The target is a Phage-Barnase-EndoU-ColicinE5/D-RelE like nuclease 2 domain-containing protein.

Target sequence: MESECIARSKNQVPIRLTEERWLHIVTSHTEMNGNILELIKTIEDPETITKGVSDELRCIRFFPNTHLGPKYLMVAYKELSPNDGFIITAYKTSTIRKLIGREIIWTKQS

Starting binder sequence: DIVRRYRRKLRRIVKRIIRRQMKNGESEDEVRREILKAVKAFRRTIGGRLRNRHSRRAYMLLFDSAFDLALEYLREWRRRRRRRQ

Co-folded model of the target and the binder:
């Protein structure tokens, strides 16, 4: 499982991303193709973390200069234990409104 | 360097699979399964050289770049099937 770890979350949980999951993400959200580094940055240095569906967490980060212009990146993930988590999905959106409609559990200061 | 060499090898493998699958008329799901199988086999051949989190990031970047080509060929394959119908 450590060999599939791509990032550590704000809670220092190792977060896995498999080839199958990445393929699913980029076929469902084509704007994510070529953006693994931005996904990693969003997990490691989020601006906001909200709850998702059930036990999901969502990291949100603004990127002013993407190939599609300014975008928010959302990364949905789970933390199964202090030593295991995984990416569920990710996408880009131009507005934060729908993203912050869920319960905010952490926000980066300053 | 070795990262560029691995990227080229993976892209050739994926391209060859797609070309074969298009010729054989296989479904999109069958193509995806074969690509994933080939990628997993490729990961094992380079696994000894990519042993930590930063190596996983490098590998996933290689994987993602190979699928630029795969997505284009899958789109073309779907267009050809629609025209035949």
């Amino acid at each position: 499982m450590e060999s599939e770890c791509i990032a550590r979350s704000k809670n220092q949980v190792p977060i896995r991303l498999t080839e199958e999951r990445w393929l699913h993400i980029v076929t469902s959200h084509t704007e994510m193709n070529g953006n693994i580094l931005e996904l990693i940055k969003t997990i490691e240095d989020p601006e906001t973390i909200t709850k998702g569906v059930s036990d999901e967490l969502r990291c949100i980060r603004f990127f002013p200069n993407t190939h599609l212009g300014p975008k928010y990146l959302m990364v949905a993930y789970k933390e199964l234990s202090p030593n295991d988590g995984f990416i569920i999905t990710a996408y880009k959106t131009s507005t934060i409104r729908k993203l912050i409609g869920r319960e905010i559990i952490w926000t980066k200061q300053s | 360097d070795i990262v560029r060499r691995y990227r080229r090898k993976l892209r050739r493998i994926v391209k060859r699979i797609i070309r074969r699958q298009m010729k054989n008329g296989e479904s999109e799901d069958e193509v995806r399964r074969e690509i994933l199988k080939a990628v997993k086999a490729f990961r094992r051949t380079i696994g000894g050289r990519l042993r930590n989190r930063h190596s996983r990031r490098a590998y996933m970047l290689l994987f993602d770049s190979a699928f630029d080509l795969a997505l284009e060929y899958l789109r073309e394959w779907r267009r050809r099937r629609r025209r035949r119908q």

All structures and binding effects given here are computed, and only experiment could confirm them.

Given Asp64→Asn, the variant is expected to fall short of the running best, at this point the starting binder, in binding the target. In binder helix 3, Asp64 lies against target Trp22 and hydrogen bonds to both that residue and the backbone of target Gly34. With Asn, the binder cannot be placed reliably. The two side chains are nearly the same size, so the carboxylate probably matters as a hydrogen bond acceptor.

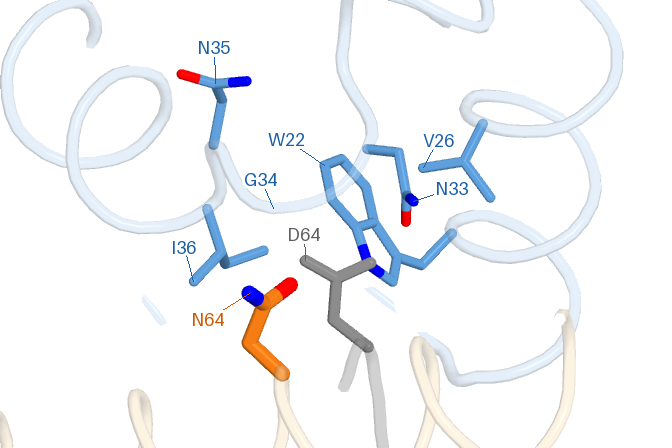
Asp64→Asn near target Trp22, Asn33, Gly34 and Ile36, with the old side chain in gray, the new one in orange and target residues in blue. Dashes in these pictures mark polar contacts in a single prediction; the text follows the consensus of the predictions, so the two can differ.

Were the binder to take on Tyr59→His, the predicted result would be essentially no change in binding. Tyr59, in helix 3, touches and hydrogen bonds to target Glu19, whereas His keeps no persistent contact. The binder shifts: its Arg53 leaves target Cys5, Ile6 and the like-charged Arg8, while its Arg56 reaches the target's Ile6 backbone and Glu44. These exchanges may offset the lost bond. Tyr59 is kept.

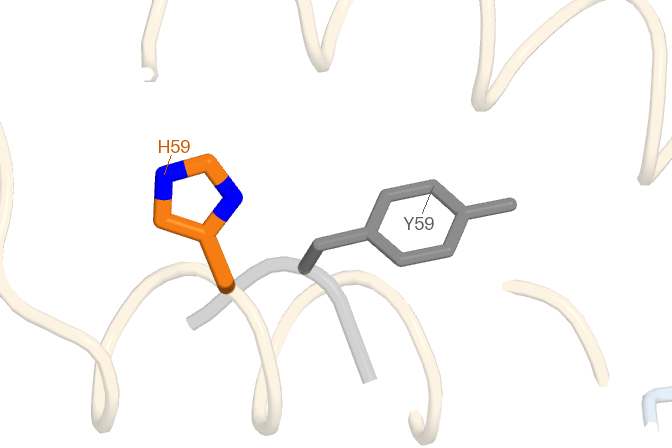
Tyr59→His, with the old binder superimposed on the new pose.

Phe63→His leaves the modelled hold of the binder on the target much looser than that of the running best. The Phe ring projects from helix 3 onto Glu19 and Trp22 of a target helix. The His variant has no dependable placement, which suggests that a smaller, polar ring is a poor substitute for a hydrophobic one beside the tryptophan.

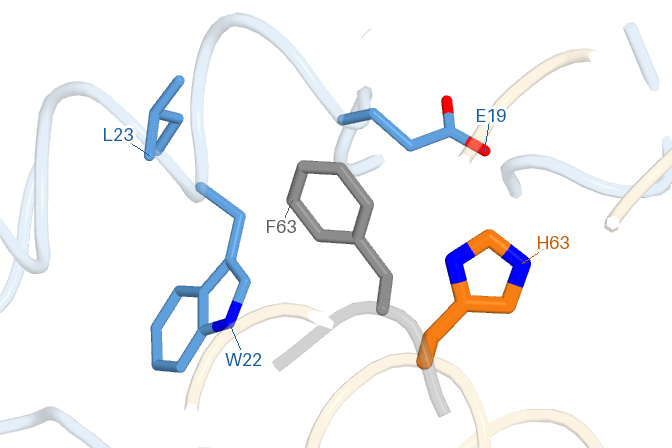
Phe63→His with target Glu19, Trp22 and Leu23.

For the binder carrying Leu61→Val, the computed association with the target is on par with the running best. Both side chains reach from helix 3 to target Leu37, so the shorter one appears to supply enough nonpolar surface. Elsewhere, binder Asp64 gains a hydrogen bond to target Asn33, and binder Arg53 loses touch with target Cys5. Leu61 is retained.

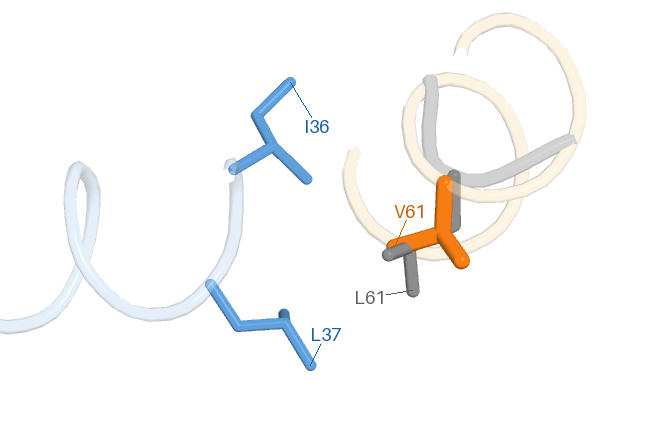
Leu61→Val with target Ile36 and Leu37.

The Arg57→Tyr variant is built from the running best and is predicted to be the weaker binder. Arg57, in helix 3, hydrogen bonds to the backbone of Ile6 in a target strand, rests against target Ile40 and forms a salt bridge with target Glu44. Tyr has neither the charge nor the flexibility of Arg, which may be why the variant's position on the target becomes uncertain.

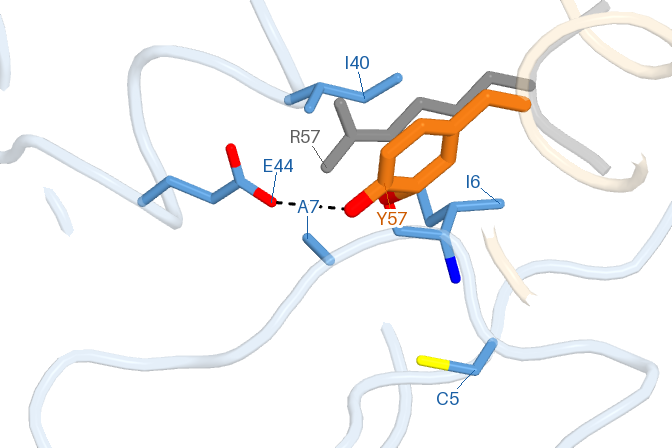
Arg57→Tyr with target Ile6, Ile40 and Glu44.

Given Phe67→Leu, the variant is expected to surpass the running best in binding the target. Leu preserves the contact that this helix 3 position makes with target Leu23. Binder Leu61 now meets target Ile36, and binder Asp64 takes over from Asp68 in hydrogen bonding to target Asn33, using both backbone and side chain. An aliphatic residue may fit against the target helix more easily than a rigid ring. Leu67 is carried forward.

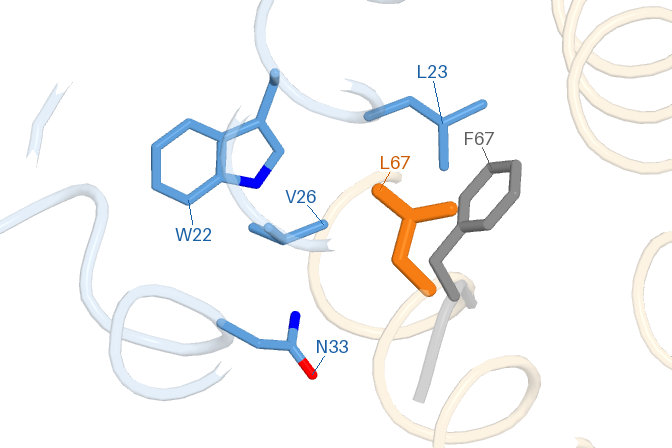
Phe67→Leu with target Trp22, Leu23, Val26 and Asn33.

Were the binder to take on Tyr59→Lys, the modelled result would be a loss of binding. Despite its complementary charge, Lys forms no lasting contact with target Glu19, the partner of Tyr59. Binder Arg56 also loses its salt bridge to Glu19 and its hydrogen bond to the target Leu17 backbone, although a few contacts form elsewhere. Since His gives up the tyrosine's contacts without penalty, the cost may come from placing another positive charge near binder Arg56.

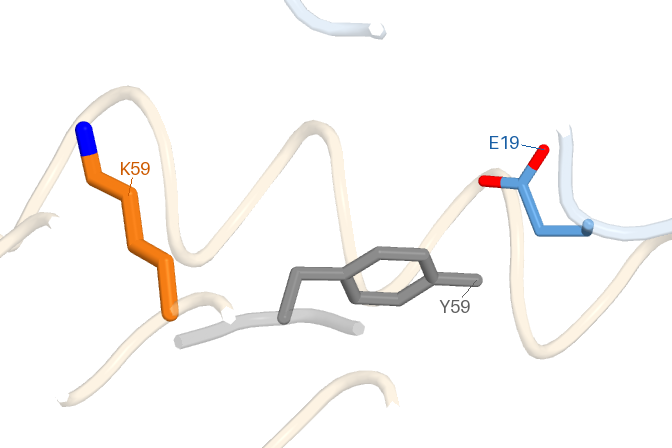
Tyr59→Lys with target Glu19.

Leu71→Ala leaves the predicted hold on the target tighter than that of the running best. Leu71, in helix 3, lies against target Val26 and Asn33, while Ala only grazes Asn33. Binder Asp68 regains its hydrogen bond to Asn33 and touches target Gly34, and binder Asp64 trades its bonds to Asn33 for one to the target Ile36 backbone. Removing bulk plausibly lets the aspartates settle against this target loop, even though binder Leu61 loses contact with Ile36. Ala71 joins Leu67 in the running best.

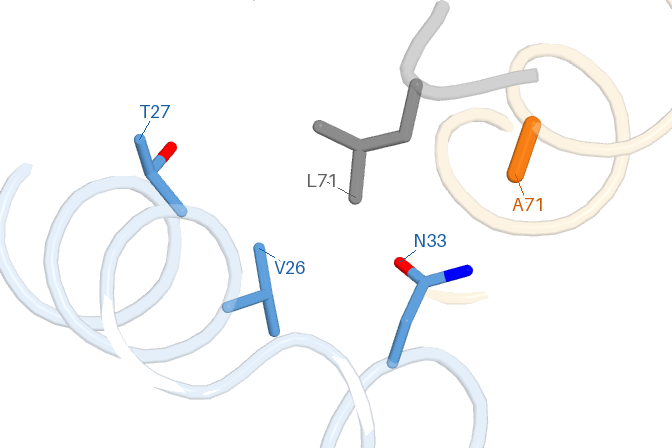
Leu71→Ala with target Val26, Thr27 and Asn33.

For the binder carrying Arg4→Glu, the computed association with the target is disfavored relative to the running best. This position is in helix 1, and neither residue engages the target consistently. The only contact lost is the hydrogen bond from binder Asp68 to target Asn33. The contacts do not explain how the charge reversal acts from this distance.

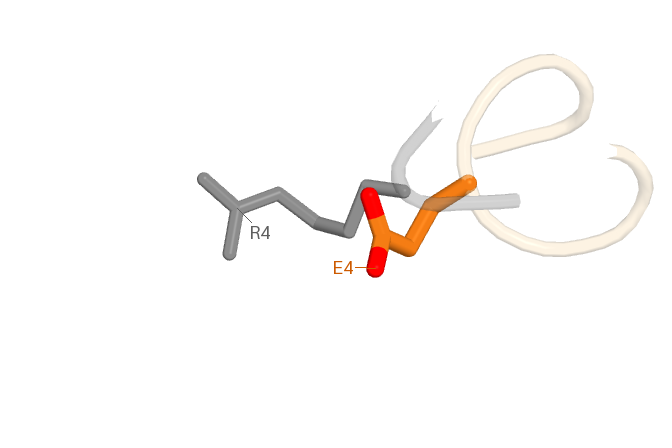
Arg4→Glu in the binder, with no target residue near enough to be shown.

The Asp68→Thr variant, derived from the running best, is expected to be the weaker binder. Asp68, in helix 3, hydrogen bonds to target Asn33 and touches Gly34. Thr instead touches Asn33 and bonds to the Gly34 backbone. The binder moves, and its Arg56 loses target Glu4, Leu17 and Glu19. New contacts from binder Arg43, Arg57 and Met60 apparently do not make up for this rearrangement.

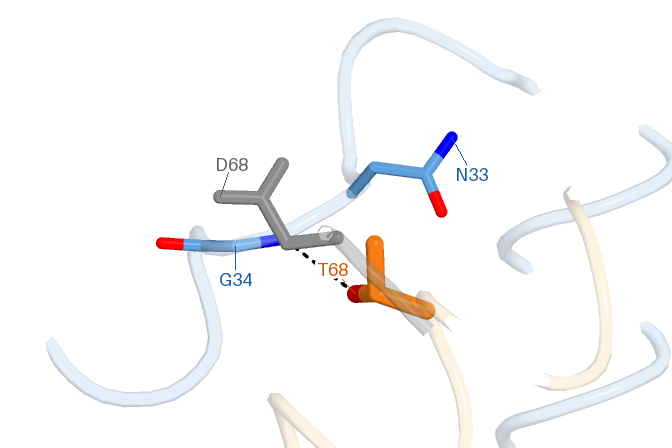
Asp68→Thr with target Asn33 and Gly34.

Given Leu67→Ile, the variant is predicted to surpass the running best in binding the target. Leu touches only target Leu23, whereas Ile also reaches Glu19 and Trp22. The pose shifts and brings in binder helix 2: Val39 and Arg43 meet Glu19, and Arg43 hydrogen bonds to the target Leu17 backbone. Binder Arg56 gives up the same contacts as in the Thr68 design, so that loss need not be harmful in itself. Branching close to the backbone seems to give Ile a better fit to the target helix. Ile67 is carried forward with Ala71.

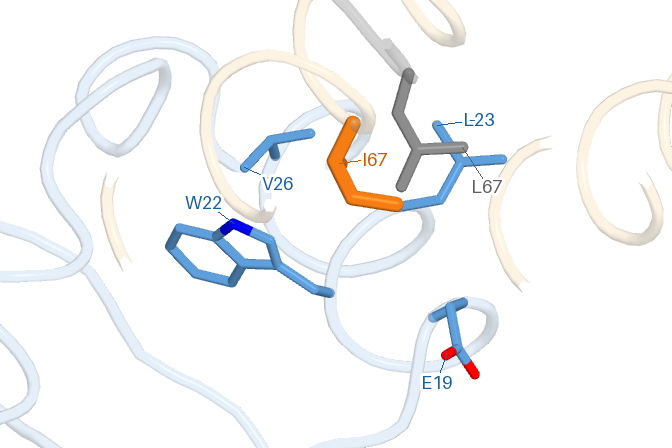
Leu67→Ile with target Glu19, Trp22, Leu23 and Val26, the old binder being superimposed on the new pose.

Were the binder to take on Lys40→Val, the computed result would be a loss of binding. From helix 2, Lys40 forms salt bridges with target Glu19 and Glu20. Val still touches Glu19 but cannot pair with either charge, which is the likely cost. Binder Val39 also loses Glu19, and binder Arg43 and Tyr59 lose their hydrogen bonds to the backbone of target Leu17 and Ser3, respectively.

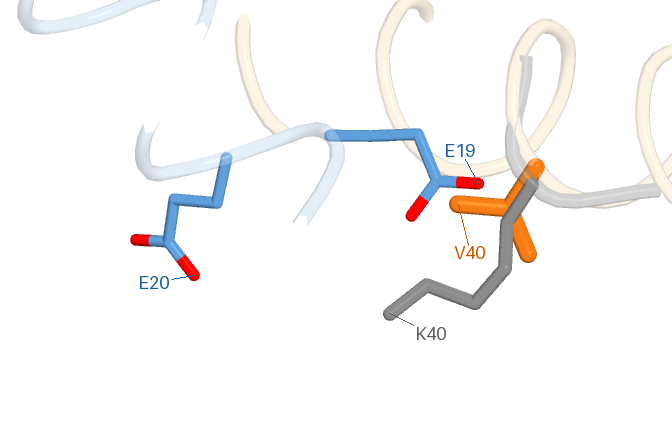
Lys40→Val with target Glu19 and Glu20.

Ala70→Leu leaves the modelled hold on the target far looser than that of the running best. Ala70, in helix 3, only brushes target Leu23, and Leu makes fuller contact with it. The contacts alone do not account for so large a decline. One possibility is that the larger side chain crowds a spot where binder and target must approach closely.

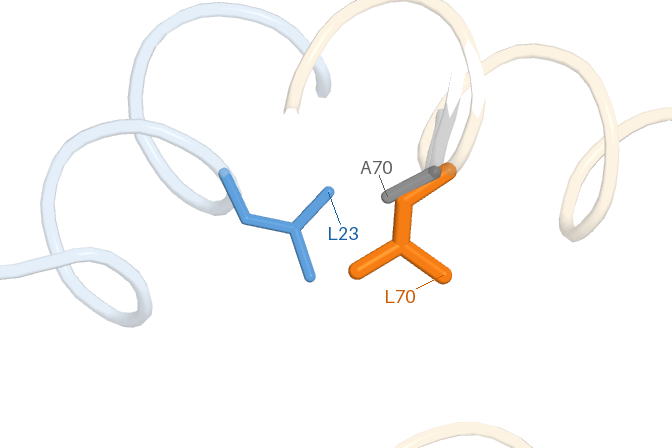
Ala70→Leu with target Leu23.

For the binder carrying Ser65→Ala, the predicted association with the target is on par with the running best. Neither residue at this helix 3 position holds a contact with the target. Binder Asp64 gains a hydrogen bond to the target Gly34 backbone, while binder Val39, Arg43 and Tyr59 lose the same contacts as in the Val40 design. Their loss is tolerated here, which points again to the salt bridges as the cause there. Ser65 stays.

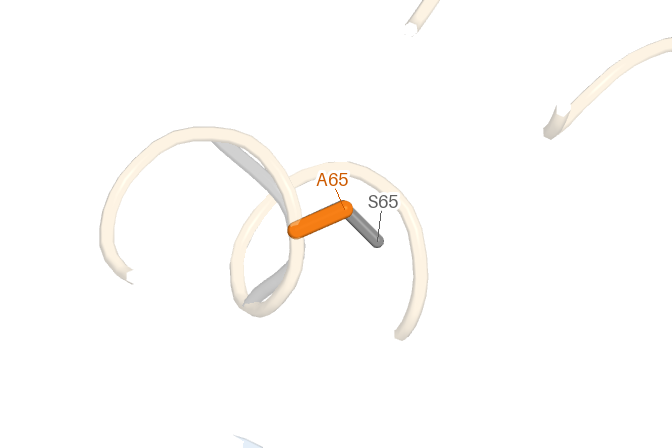
Ser65→Ala in the binder, with no target residue within drawing distance.

The Val39→Ser variant is built from the running best and is expected to be much the weaker binder. Val39, in helix 2, sits against target Glu19, and Ser does not maintain this contact. Binder Leu74 also parts from target Leu23, and the hydrogen bonds from binder Arg43 and Tyr59 to the target backbone lapse. Ser is polar and a poor helix former, so it may disturb the binder's own packing as well as the interface.

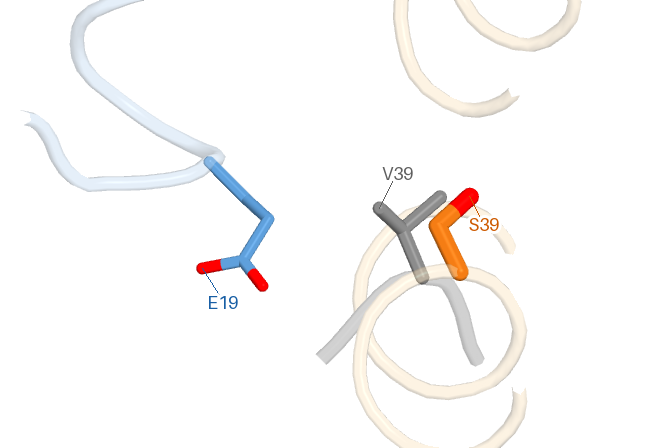
Val39→Ser with target Glu19.

Given Met60→Val, the variant is predicted to roughly equal the running best in binding the target. Met60 extends from helix 3 to target Ile6 and Ile40. Val keeps Ile40 and exchanges Ile6 for Ile36, suggesting that this hydrophobic patch accepts more than one nonpolar shape. Met60 is kept.

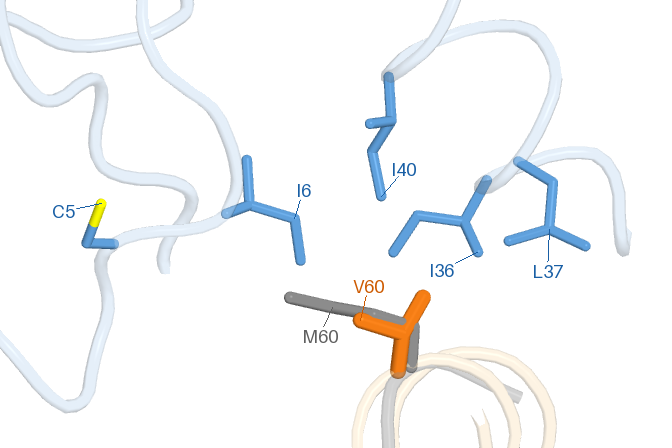
Met60→Val with target Ile6, Ile36 and Ile40.

The best design overall differs from the start by Phe67→Ile/Leu71→Ala. It is predicted to bind far better than the starting binder, and its interface is modelled with confidence.

Final binder sequence: DIVRRYRRKLRRIVKRIIRRQMKNGESEDEVRREILKAVKAFRRTIGGRLRNRHSRRAYMLLFDSAIDLAAEYLREWRRRRRRRQ

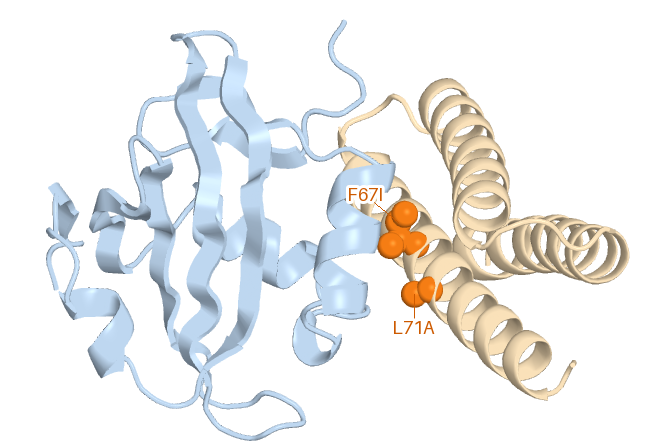
The final complex, with the target in pale blue, the binder in pale orange and the side chains that differ from the start as orange spheres.

Against this target, the predictions favor a binder that covers the helix bearing Glu19, Trp22 and Leu23 with closely fitting hydrophobic side chains. On binder helix 3, these are Phe63 and an aliphatic residue at 67, where Ile is preferred to Leu and Leu to Phe. Helix 2 adds Leu36 and Val39, along with Lys40 and Arg43, whose positive charges pair with target Glu19 and, for Lys40, Glu20. At the target loop from Asn33 to Asn35, the predictions favor Asp at binder positions 64 and 68, with Asp64 hydrogen bonding to target Trp22 and to the backbone of Asn35 and Ile36. Binder positions 60 and 61 face target Ile6, Leu37 and Ile40, and each tolerates Val in place of its longer nonpolar side chain.

The predictions disfavor Leu in place of Ala at binder positions 70 and 71, polar replacements for Val39 or Phe63, and removal of the charge at 40, 64 or 68. They also disfavor Lys at 59, Tyr in place of Arg57 and Glu in place of Arg4, although neither arginine is a steady contact in the final complex.